# Designing an antibody Fv against GTP cyclohydrolase

Our target is GTP cyclohydrolase from a Coxiellaceae bacterium.

Target sequence: MHMFIIELTYTQPIDIVEQWLASHKAYLQEHFASGEFIASGPKIPRDGGIIVCIADQKSIQALIEEDPFYQQGIAEFRVREFKVSRHHDALKRLVDSDSSA

Starting Fv, numbered sequentially along each chain: VH: EVQLLESGGGLVQPGGSLRLSCAASGFTLSKYLMSWVRQAPGKGLEWVSAISASFDLTYYADSVKGRFTISRDNSKNTLYLQMNSLRAEDTAVYYCAKIKIFPGRKGFWGQGTLVTVSS VL: DIQMTQSPSSLSASVGDRVTITCRASQSVEQLLNWYQQKPGKAPKLLIYAASNLDSGVPSRFSGSGSGTDFTLTISSLQPEDFATYYCQQVLNFPFTFGQGTKVEIK

Predicted complex (target, then binder):
């Protein structure tokens, strides 16, 4: 089972980021509710954000392109894919659910 | 054109069971969180249940937990609600819906199917 | 569960009036709030999503505002077709709860 780390790095001033933050949070909520997104949050220090998700390799770019931050050129996106070799028991349902598709 | 069509409503006695169907056309149900929402006659809207996209995670209102089961058959592009141990307070019009959250994805509502739980 | 409380429960207004309906959440829902219009015998129709965004085809006399716990739906000049019941819904946490509704009636 594979997971993705999506790192966003802001390319616009924080006041522009704040203008689009509500739209970005609504985008995140769609994918949290749909189950693809596991966790997200601002980086420390806050020069962007991180999204942790389960998706197939073909769909990860489509997910990124729905993000208002992508569409408005507010952040640069870097993607890391990794194979899940071990996971906490709390995540077992998500890991097993994806593999049982 | 997107359509959601609920069916399977009807009259049932308390303690009985009923299975609702929601057939989708014009979009693929399995790509979205899908919800059931109900409305008792003369009353407001109540969210009942949802099933997530890829992982089939299920969620229920407390009023229906343990009695109702949401499911989806991807080959038929159809959402289901199995309703067991029905009570008079379950009498309602039941809607299936894709609830809109953000601009990038549309929302859709069916026209509903009536469930009447009465002796 | 997040409770959504609408105010008023009902109101009477004339065509052309400015109408304001409020929705209060028992805890912050950020901006993840929808407004619906429902006419008797019909499915709810989405008006506003994400607190302030007009859904496609919704007239510009409708507007939404607020964030956190306090939200407002405004109809700037009431039209005959706007007499209906209005519901808010939070979409942050399951259960995605609705307000109890606000009935807008002809004066």
């Amino acid at each position: 089972m594979h997971m993705f780390i999506i790192e966003l790095t802001y390319t616009q001033p924080i006041d522009i980021v704040e203008q689009w933050l509500a739209s970005h949070k609504a985008y995140l909520q769609e994918h949290f509710a749909s189950g693809e997104f596991i966790a997200s949050g601002p980086k420390i220090p806050r020069d962007g954000g991180i999204i942790v998700c389960i998706a197939d390799q073909k769909s990860i770019q489509a997910l990124i392109e729905e993000d208002p931050f992508y569409q408005q050129g507010i952040a640069e996106f870097r993607v890391r894919e990794f194979k899940v070799s071990r996971h906490h028991d709390a995540l077992k349902r998500l890991v097993d659910s994806d593999s049982s598709a | 054109e997107v359509q959601l069509l609920e069916s399977g409503g009807g009259l049932v006695q308390p303690g009985g069971s009923l299975r609702l169907s929601c057939a989708a056309s014009g979009f693929t149900l399995s790509k979205y969180l899908m919800s059931w929402v109900r409305q008792a006659p003369g009353k407001g809207l109540e969210w009942v249940s949802a099933i997530s996209a890829s992982f089939d995670l299920t969620y229920y209102a407390d009023s229906v937990k343990g009695r109702f089961t949401i499911s989806r058959d991807n080959s038929k592009n159809t959402l289901y609600l199995q309703m067991n141990s029905l009570r008079a307070e379950d009498t309602a019009v039941y809607y299936c819906a894709k609830i809109k959250i953000f601009p990038g994805r549309k929302g859709f509502w069916g026209q509903g199917t009536l469930v009447t739980v009465s002796s | 569960d997040i409770q959504m409380t609408q105010s008023p429960s009902s109101l009477s207004a004339s065509v052309g009036d400015r109408v304001t309906i409020t929705c209060r959440a028992s805890q912050s829902v950020e901006q993840l709030l929808n407004w619906y219009q429902q006419k008797p015998g019909k499915a709810p129709k989405l008006l506003i999503y994400a607190a302030s965004n007009l859904d496609s085809g919704v007239p510009s006399r409708f507007s939404g505002s607020g964030s956190g716990t306090d939200f407002t739906l405004t109809i700037s000049s009431l039209q005959p077709e706007d007499f209906a019941t209005y519901y808010c819904q939070q979409v942050l946490n399951f259960p995605f709860t609705f307000g109890q509704g606000t009935k807008v009636e002809i004066k």

Every structure and binding effect we discuss is predicted by computer, and none is measured in a laboratory.

## 1. Heavy-chain I101→R

We begin in CDR-H3 with heavy-chain I101→R, replacing an isoleucine that lies against target A26, Q29 and E30. Predicted binding is reduced, so the starting design remains our reference, the best design so far.

The arginine forms a salt bridge with target E30, but the antibody shifts, losing contacts with target A33 and I54 and a backbone hydrogen bond with target S34. The new charge pair probably cannot pay for that disturbance.

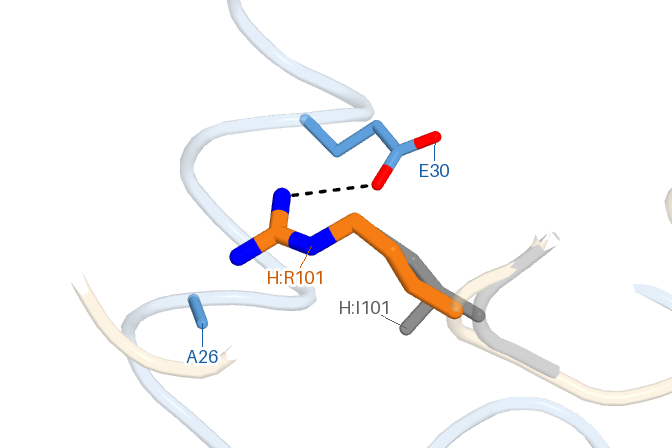
Heavy-chain I101→R near target A26 and E30, with the old binder laid onto the new pose, the old side chain gray, the new one orange and target residues blue. Dashes in these pictures mark polar contacts in a single prediction; some don't hold up in repeat predictions, and the text doesn't count them.

## 2. Heavy-chain G104→P

Further along the loop, heavy-chain G104→P replaces a glycine that only grazes target E66. This candidate comes out ahead in the prediction and becomes the reference.

The proline rests against target E66, and the backbones of heavy-chain I101 and F102 now hydrogen-bond to target E30. The F102 ring trades its packing on target E30 and E66 for target S23. Proline restricts a backbone that glycine leaves flexible, so it may hold the loop in a useful shape.

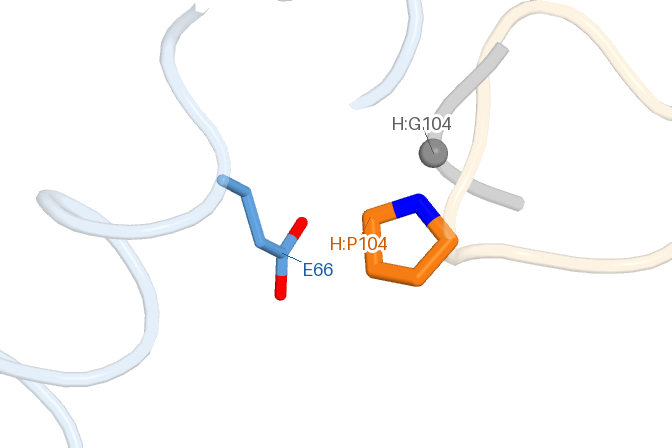
Heavy-chain G104→P beside target E66.

## 3. Heavy-chain A53→G/F55→S/F102→Y

Now consider heavy-chain A53→G/F55→S/F102→Y. In CDR-H2, A53 touches target S34 and shares a backbone hydrogen bond with it, while F55 covers target G35, I54, L94 and S97 and bonds through its backbone to target R93. In CDR-H3, F102 sits against target S23, A26, Y27 and P68.

The combination outperforms the reference in silico, and we carry it forward. Heavy-chain G53 keeps the backbone bond, Y102 keeps the phenylalanine's contacts, and S55 touches only target L94. The interface loses contacts, so they do not explain the gain, and we cannot credit any single substitution.

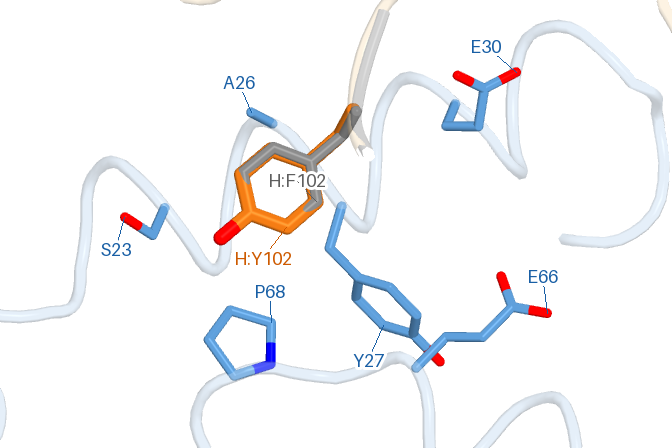
Heavy-chain F102→Y among target S23, A26, Y27, E30, E66 and P68.

## 4. Heavy-chain L33→F and light-chain Q31→S/F96→Q

Here heavy-chain L33→F joins light-chain Q31→S/F96→Q. The CDR-H1 leucine contacts target A33, the CDR-L1 glutamine contacts target A22, and the CDR-L3 phenylalanine brushes target Q29.

The result is a large predicted loss. The antibody cannot be placed reliably, so we have no new contacts to read. Crowding at target A33 is one possibility, but any of the substitutions could be responsible.

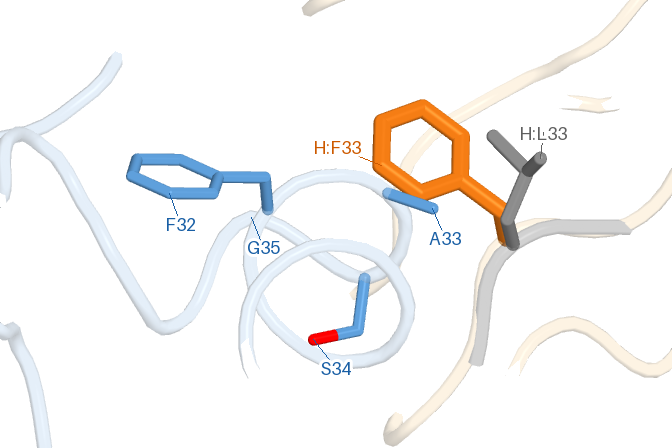
Heavy-chain L33→F, laid onto the earlier design's pose, near target F32, A33, S34 and G35.

## 5. Light-chain V91→F

Light-chain V91→F puts an aromatic ring in CDR-L3, where the valine's backbone hydrogen-bonds to target Q29. This candidate comes out far behind in the prediction.

The hydrogen bond survives, while heavy-chain R105 loses its contact with target H31. That small change hardly explains the outcome. Perhaps the bulky ring disturbs how the antibody's own loops fit together.

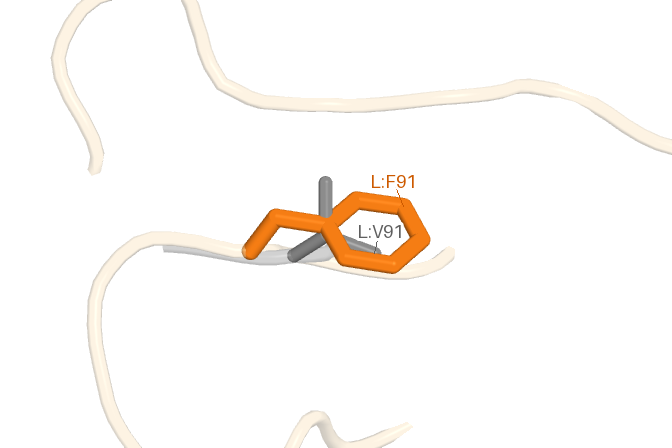
Light-chain V91→F, with no target residue near enough to be drawn.

## 6. Heavy-chain S55→T/I99→Q/Y102→R

Next we take heavy-chain S55→T/I99→Q/Y102→R. The serine touches target L94, the isoleucine just reaches target E30, and the tyrosine lies across target S23, A26, Y27 and P68.

Predicted binding is sharply reduced, and no dependable complex emerges. A flexible, charged arginine may be a poor replacement for a ring on that largely uncharged patch, although this candidate does not isolate it.

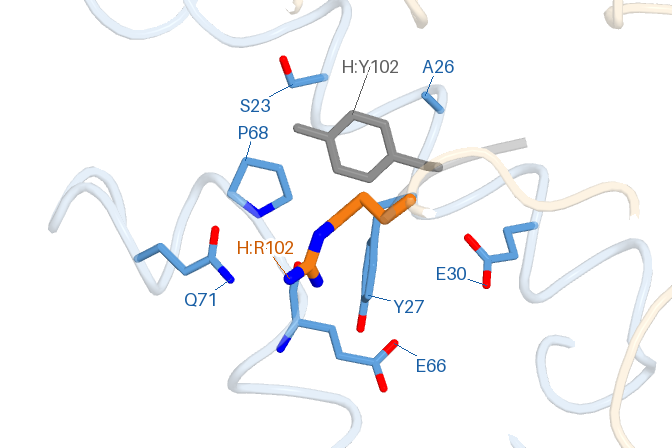
Heavy-chain Y102→R with target S23, A26, Y27, E30, E66, P68 and Q71.

## 7. Heavy-chain R105→M

Heavy-chain R105→M exchanges a charged CDR-H3 side chain for a neutral one. The arginine leans on target E30 and H31 and forms salt bridges with target E36 and E66.

The candidate underperforms in silico. Methionine retains only the contact with target E30. The likely lesson is that this acidic patch calls for a positive charge as well as a long side chain.

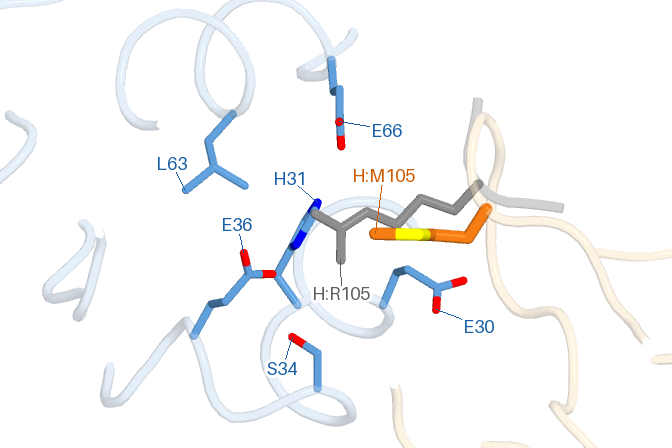
Heavy-chain R105→M among target E30, H31, S34, E36, L63 and E66.

## 8. Light-chain L32→I

In CDR-L1, light-chain L32→I moves the branch point of a side chain that rests on target A26 and Q29. Predicted binding is essentially unchanged, and we keep the leucine.

Isoleucine touches the same residues, which suggests that this stretch of helix accepts either shape.

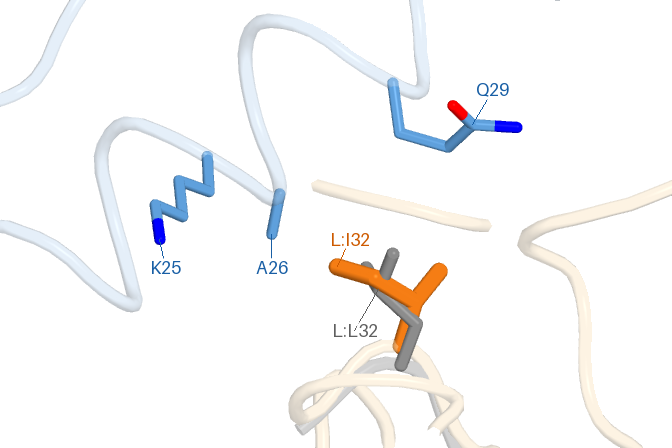
Light-chain L32→I beside target K25, A26 and Q29.

## 9. Heavy-chain S55→F and light-chain S52→N

Heavy-chain S55→F restores the original phenylalanine where serine touches target L94. With it comes light-chain S52→N, at a CDR-L2 position with no lasting target contact.

The prediction puts this candidate about level with the reference, so neither substitution is kept. The ring again covers target G35, I54, L94 and S97, and the asparagine makes no steady contact. Unless the substitutions offset each other, that extra packing seems to be worth little.

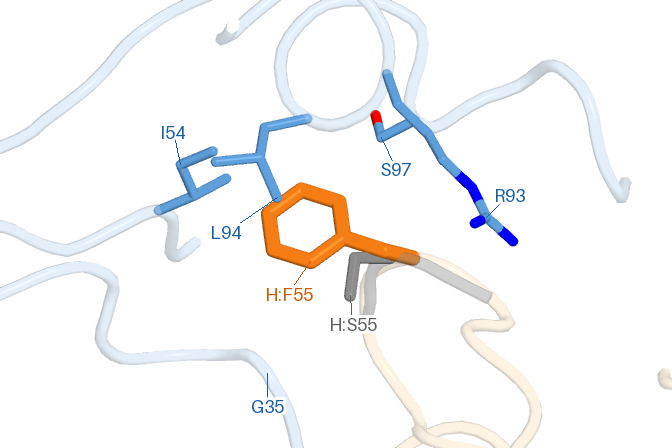
Heavy-chain S55→F with target G35, I54, R93, L94 and S97.

## 10. Heavy-chain L57→I

Staying in CDR-H2, heavy-chain L57→I alters a leucine that lies against target R93. We see no clear predicted gain or loss, and the reference stands.

The isoleucine touches target L94 instead, apparently exchanging one contact for another of similar value.

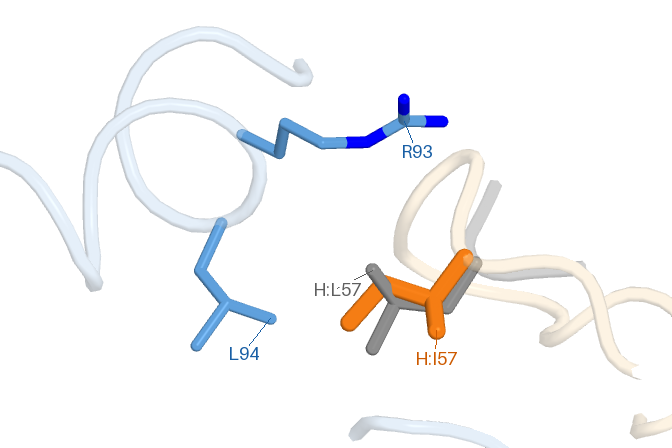
Heavy-chain L57→I next to target R93 and L94.

## 11. Light-chain V91→L

With light-chain V91→L, we return to the valine whose backbone bonds to target Q29. Predicted binding stays about the same, so valine remains.

Leucine preserves the hydrogen bond, as phenylalanine does. Comparing them, we can infer that this position tolerates a somewhat larger aliphatic side chain more readily than an aromatic ring.

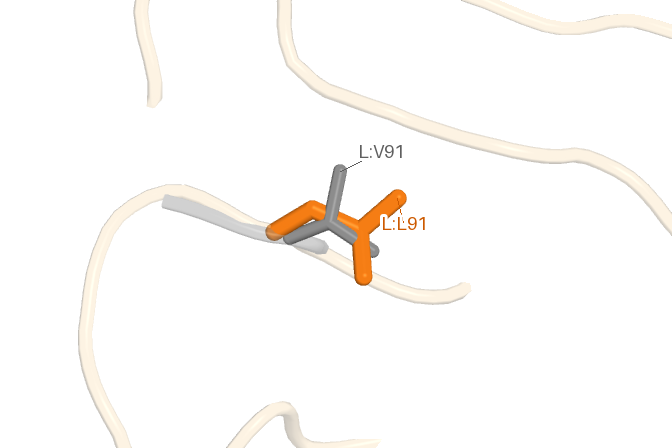
Light-chain V91→L, with no target residue close enough to show.

## 12. Heavy-chain S54→V and light-chain L92→S

This candidate pairs heavy-chain S54→V with light-chain L92→S. The CDR-H2 serine hydrogen-bonds to the backbone of target S34, G35 and E36, and its own backbone bonds to target S34 and S97. The CDR-L3 leucine bonds through its backbone to target Q29.

Predicted binding is improved, and we have a new reference. Heavy-chain V54 keeps the backbone bond with target S34 and settles against target G35, E36 and I54, while light-chain S92 keeps the bond to target Q29. Nearby, heavy-chain S55 gains a hydrogen bond to the backbone of target L94, and light-chain E30 gains a salt bridge with target K25. Both the packing and the new polar contacts may help, but we cannot divide the credit between the substitutions.

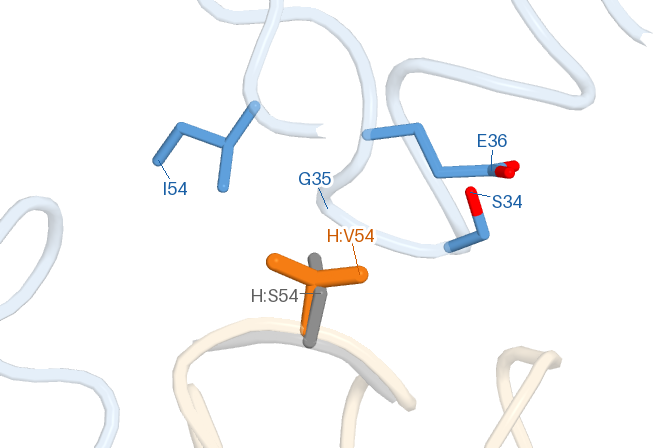
Heavy-chain S54→V against target S34, G35, E36 and I54.

## 13. Heavy-chain Y32→P and light-chain F96→R

Now we combine heavy-chain Y32→P with light-chain F96→R. The tyrosine skims target S34, and the phenylalanine skims target Q29.

The pair comes out behind in the prediction. Both new residues remain in only glancing contact. Elsewhere, contacts appear with target S97 and A26, while heavy-chain R105 stops packing against target H31. These mixed changes offer no clear explanation; the aromatic rings may support the antibody's own structure.

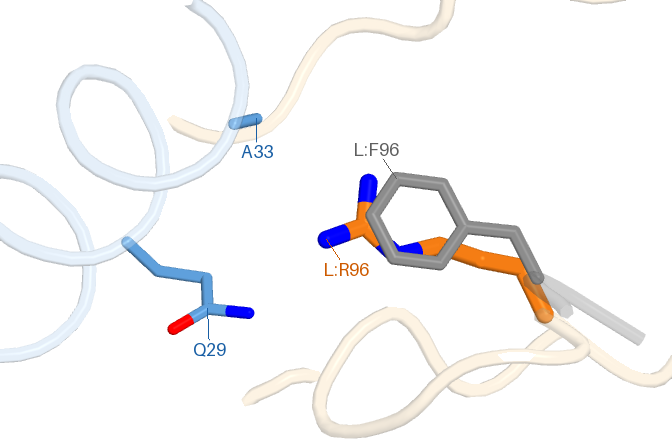
Light-chain F96→R near target Q29 and A33.

## 14. Heavy-chain P104→A

Heavy-chain P104→A replaces the proline resting against target E66. The predicted loss is large.

Alanine still touches target E66, but heavy-chain Y102 leaves target S23, packs against target E30 and bonds to the backbone of target E66. We see a similar ring placement with glycine at heavy-chain position 104, which supports the idea that proline works by shaping the loop.

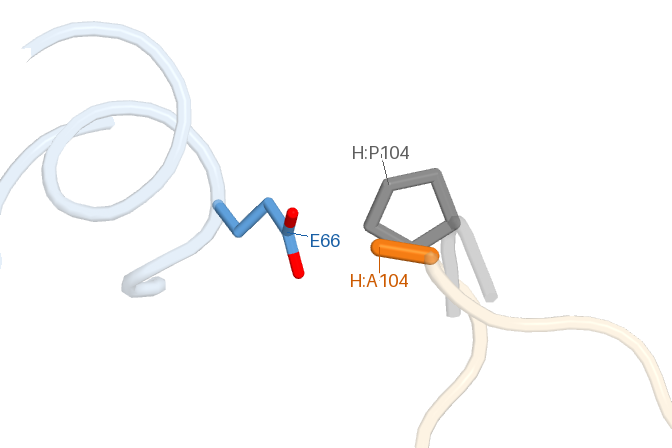
Heavy-chain P104→A beside target E66.

## 15. Heavy-chain I101→P

What about proline elsewhere in that loop? Heavy-chain I101→P replaces a residue that touches target Q29 and E30 and bonds through its backbone to that glutamate.

The candidate underperforms badly in silico, with no trustworthy binding arrangement. Proline has no backbone amide hydrogen to donate, so it may break the bond to target E30 or bend the loop unfavorably.

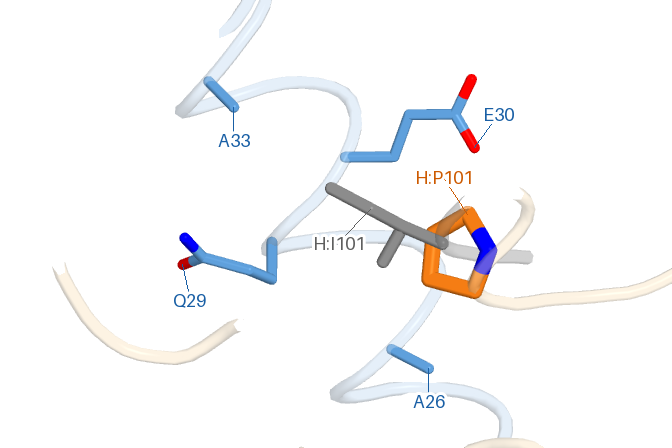
Heavy-chain I101→P with target A26, Q29, E30 and A33.

## 16. Heavy-chain I101→W and light-chain L32→S

Heavy-chain I101→W enlarges the side chain on target Q29 and E30, while light-chain L32→S shrinks the one on target A26 and Q29.

Predicted binding is greatly reduced, and the antibody's position is left uncertain. Tryptophan may crowd the helix, serine may leave it poorly covered, or both.

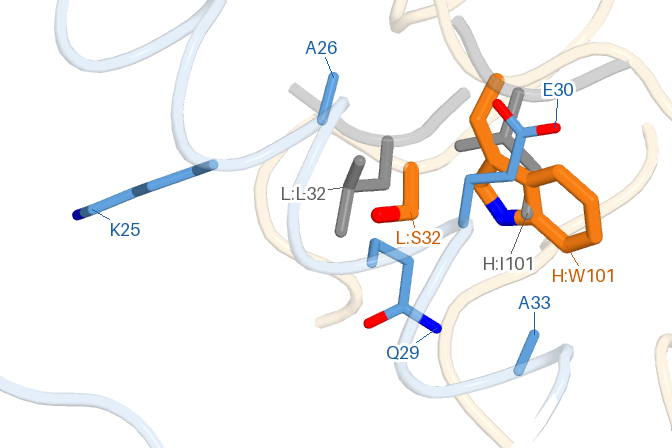
Heavy-chain I101→W and light-chain L32→S near target K25, A26, Q29, E30 and A33.

## 17. Heavy-chain L33→I/V54→F/R105→K

Consider heavy-chain L33→I/V54→F/R105→K. The leucine touches target A33, and the valine touches target G35, E36 and I54. The arginine lies against target E30, H31 and E66, hydrogen-bonding to the histidine and forming salt bridges with target E36 and E66.

This candidate falls far behind in the prediction. Isoleucine still reaches target A33, but phenylalanine trades target I54 for S34, and heavy-chain S55 loses its hydrogen bond to target L94. Lysine keeps only the packing on target E30 and the salt bridge with target E66. Charge alone may not replace arginine's broad hydrogen-bonding group, though the other substitutions could share the blame.

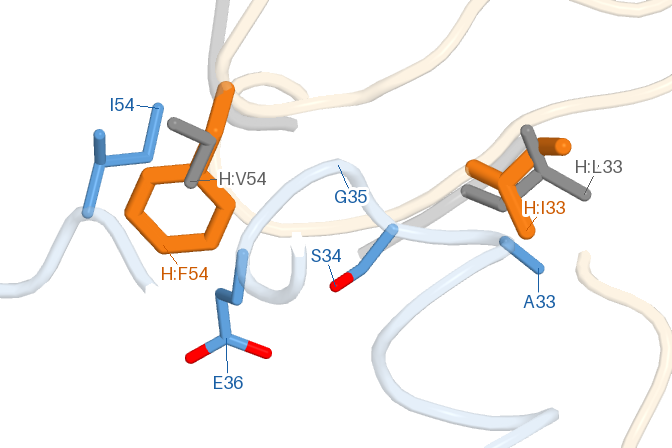
Heavy-chain L33→I/V54→F with target A33, S34, G35, E36 and I54.

## What this target wants from a binder

Our best design is candidate 12, which comes out far ahead of the start in the prediction and has a confidently modelled interface. It carries heavy-chain A53→G/S54→V/F55→S/F102→Y/G104→P and light-chain L92→S.

Final sequences: VH: EVQLLESGGGLVQPGGSLRLSCAASGFTLSKYLMSWVRQAPGKGLEWVSAISGVSDLTYYADSVKGRFTISRDNSKNTLYLQMNSLRAEDTAVYYCAKIKIYPPRKGFWGQGTLVTVSS VL: DIQMTQSPSSLSASVGDRVTITCRASQSVEQLLNWYQQKPGKAPKLLIYAASNLDSGVPSRFSGSGSGTDFTLTISSLQPEDFATYYCQQVSNFPFTFGQGTKVEIK

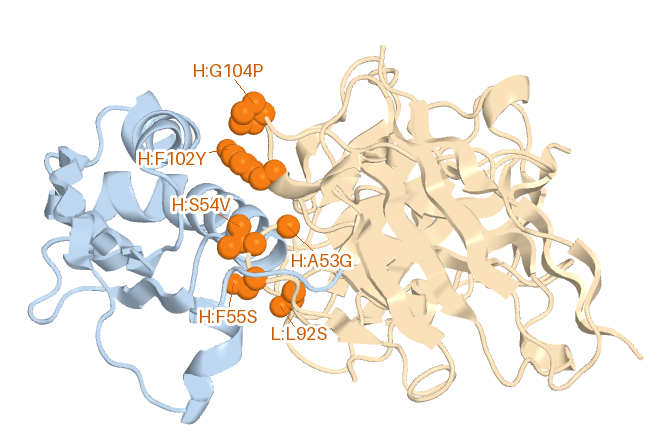
The whole final complex, with the target pale blue, the binder pale orange and side chains that differ from the start as orange spheres.

The predictions favor a CDR-H3 that meets the target's acidic residues with positive charge: heavy-chain K98 at target E30, and heavy-chain R105 at target E36 and E66. In the same loop they favor proline at 104, probably for shape, isoleucine at 101, and an aromatic ring at 102 over target S23, A26, Y27 and P68.

Around that center, they favor modest aliphatic side chains, with heavy-chain L33 on target A33, heavy-chain V54 on target G35, E36 and I54, and light-chain leucine or isoleucine at 32 on target A26 and Q29. Backbone hydrogen bonds tie heavy-chain 53 and 54 to target S34 and light-chain 91 and 92 to target Q29, while light-chain E30 pairs with target K25. Heavy-chain 55 and 57 appear more forgiving.

The predictions argue against arginine or proline at heavy-chain 101, glycine or alanine at 104, methionine at 105, and phenylalanine at light-chain 91. Overall, they suggest that an added contact is worth less than a well-shaped CDR-H3 with its charge pairs intact.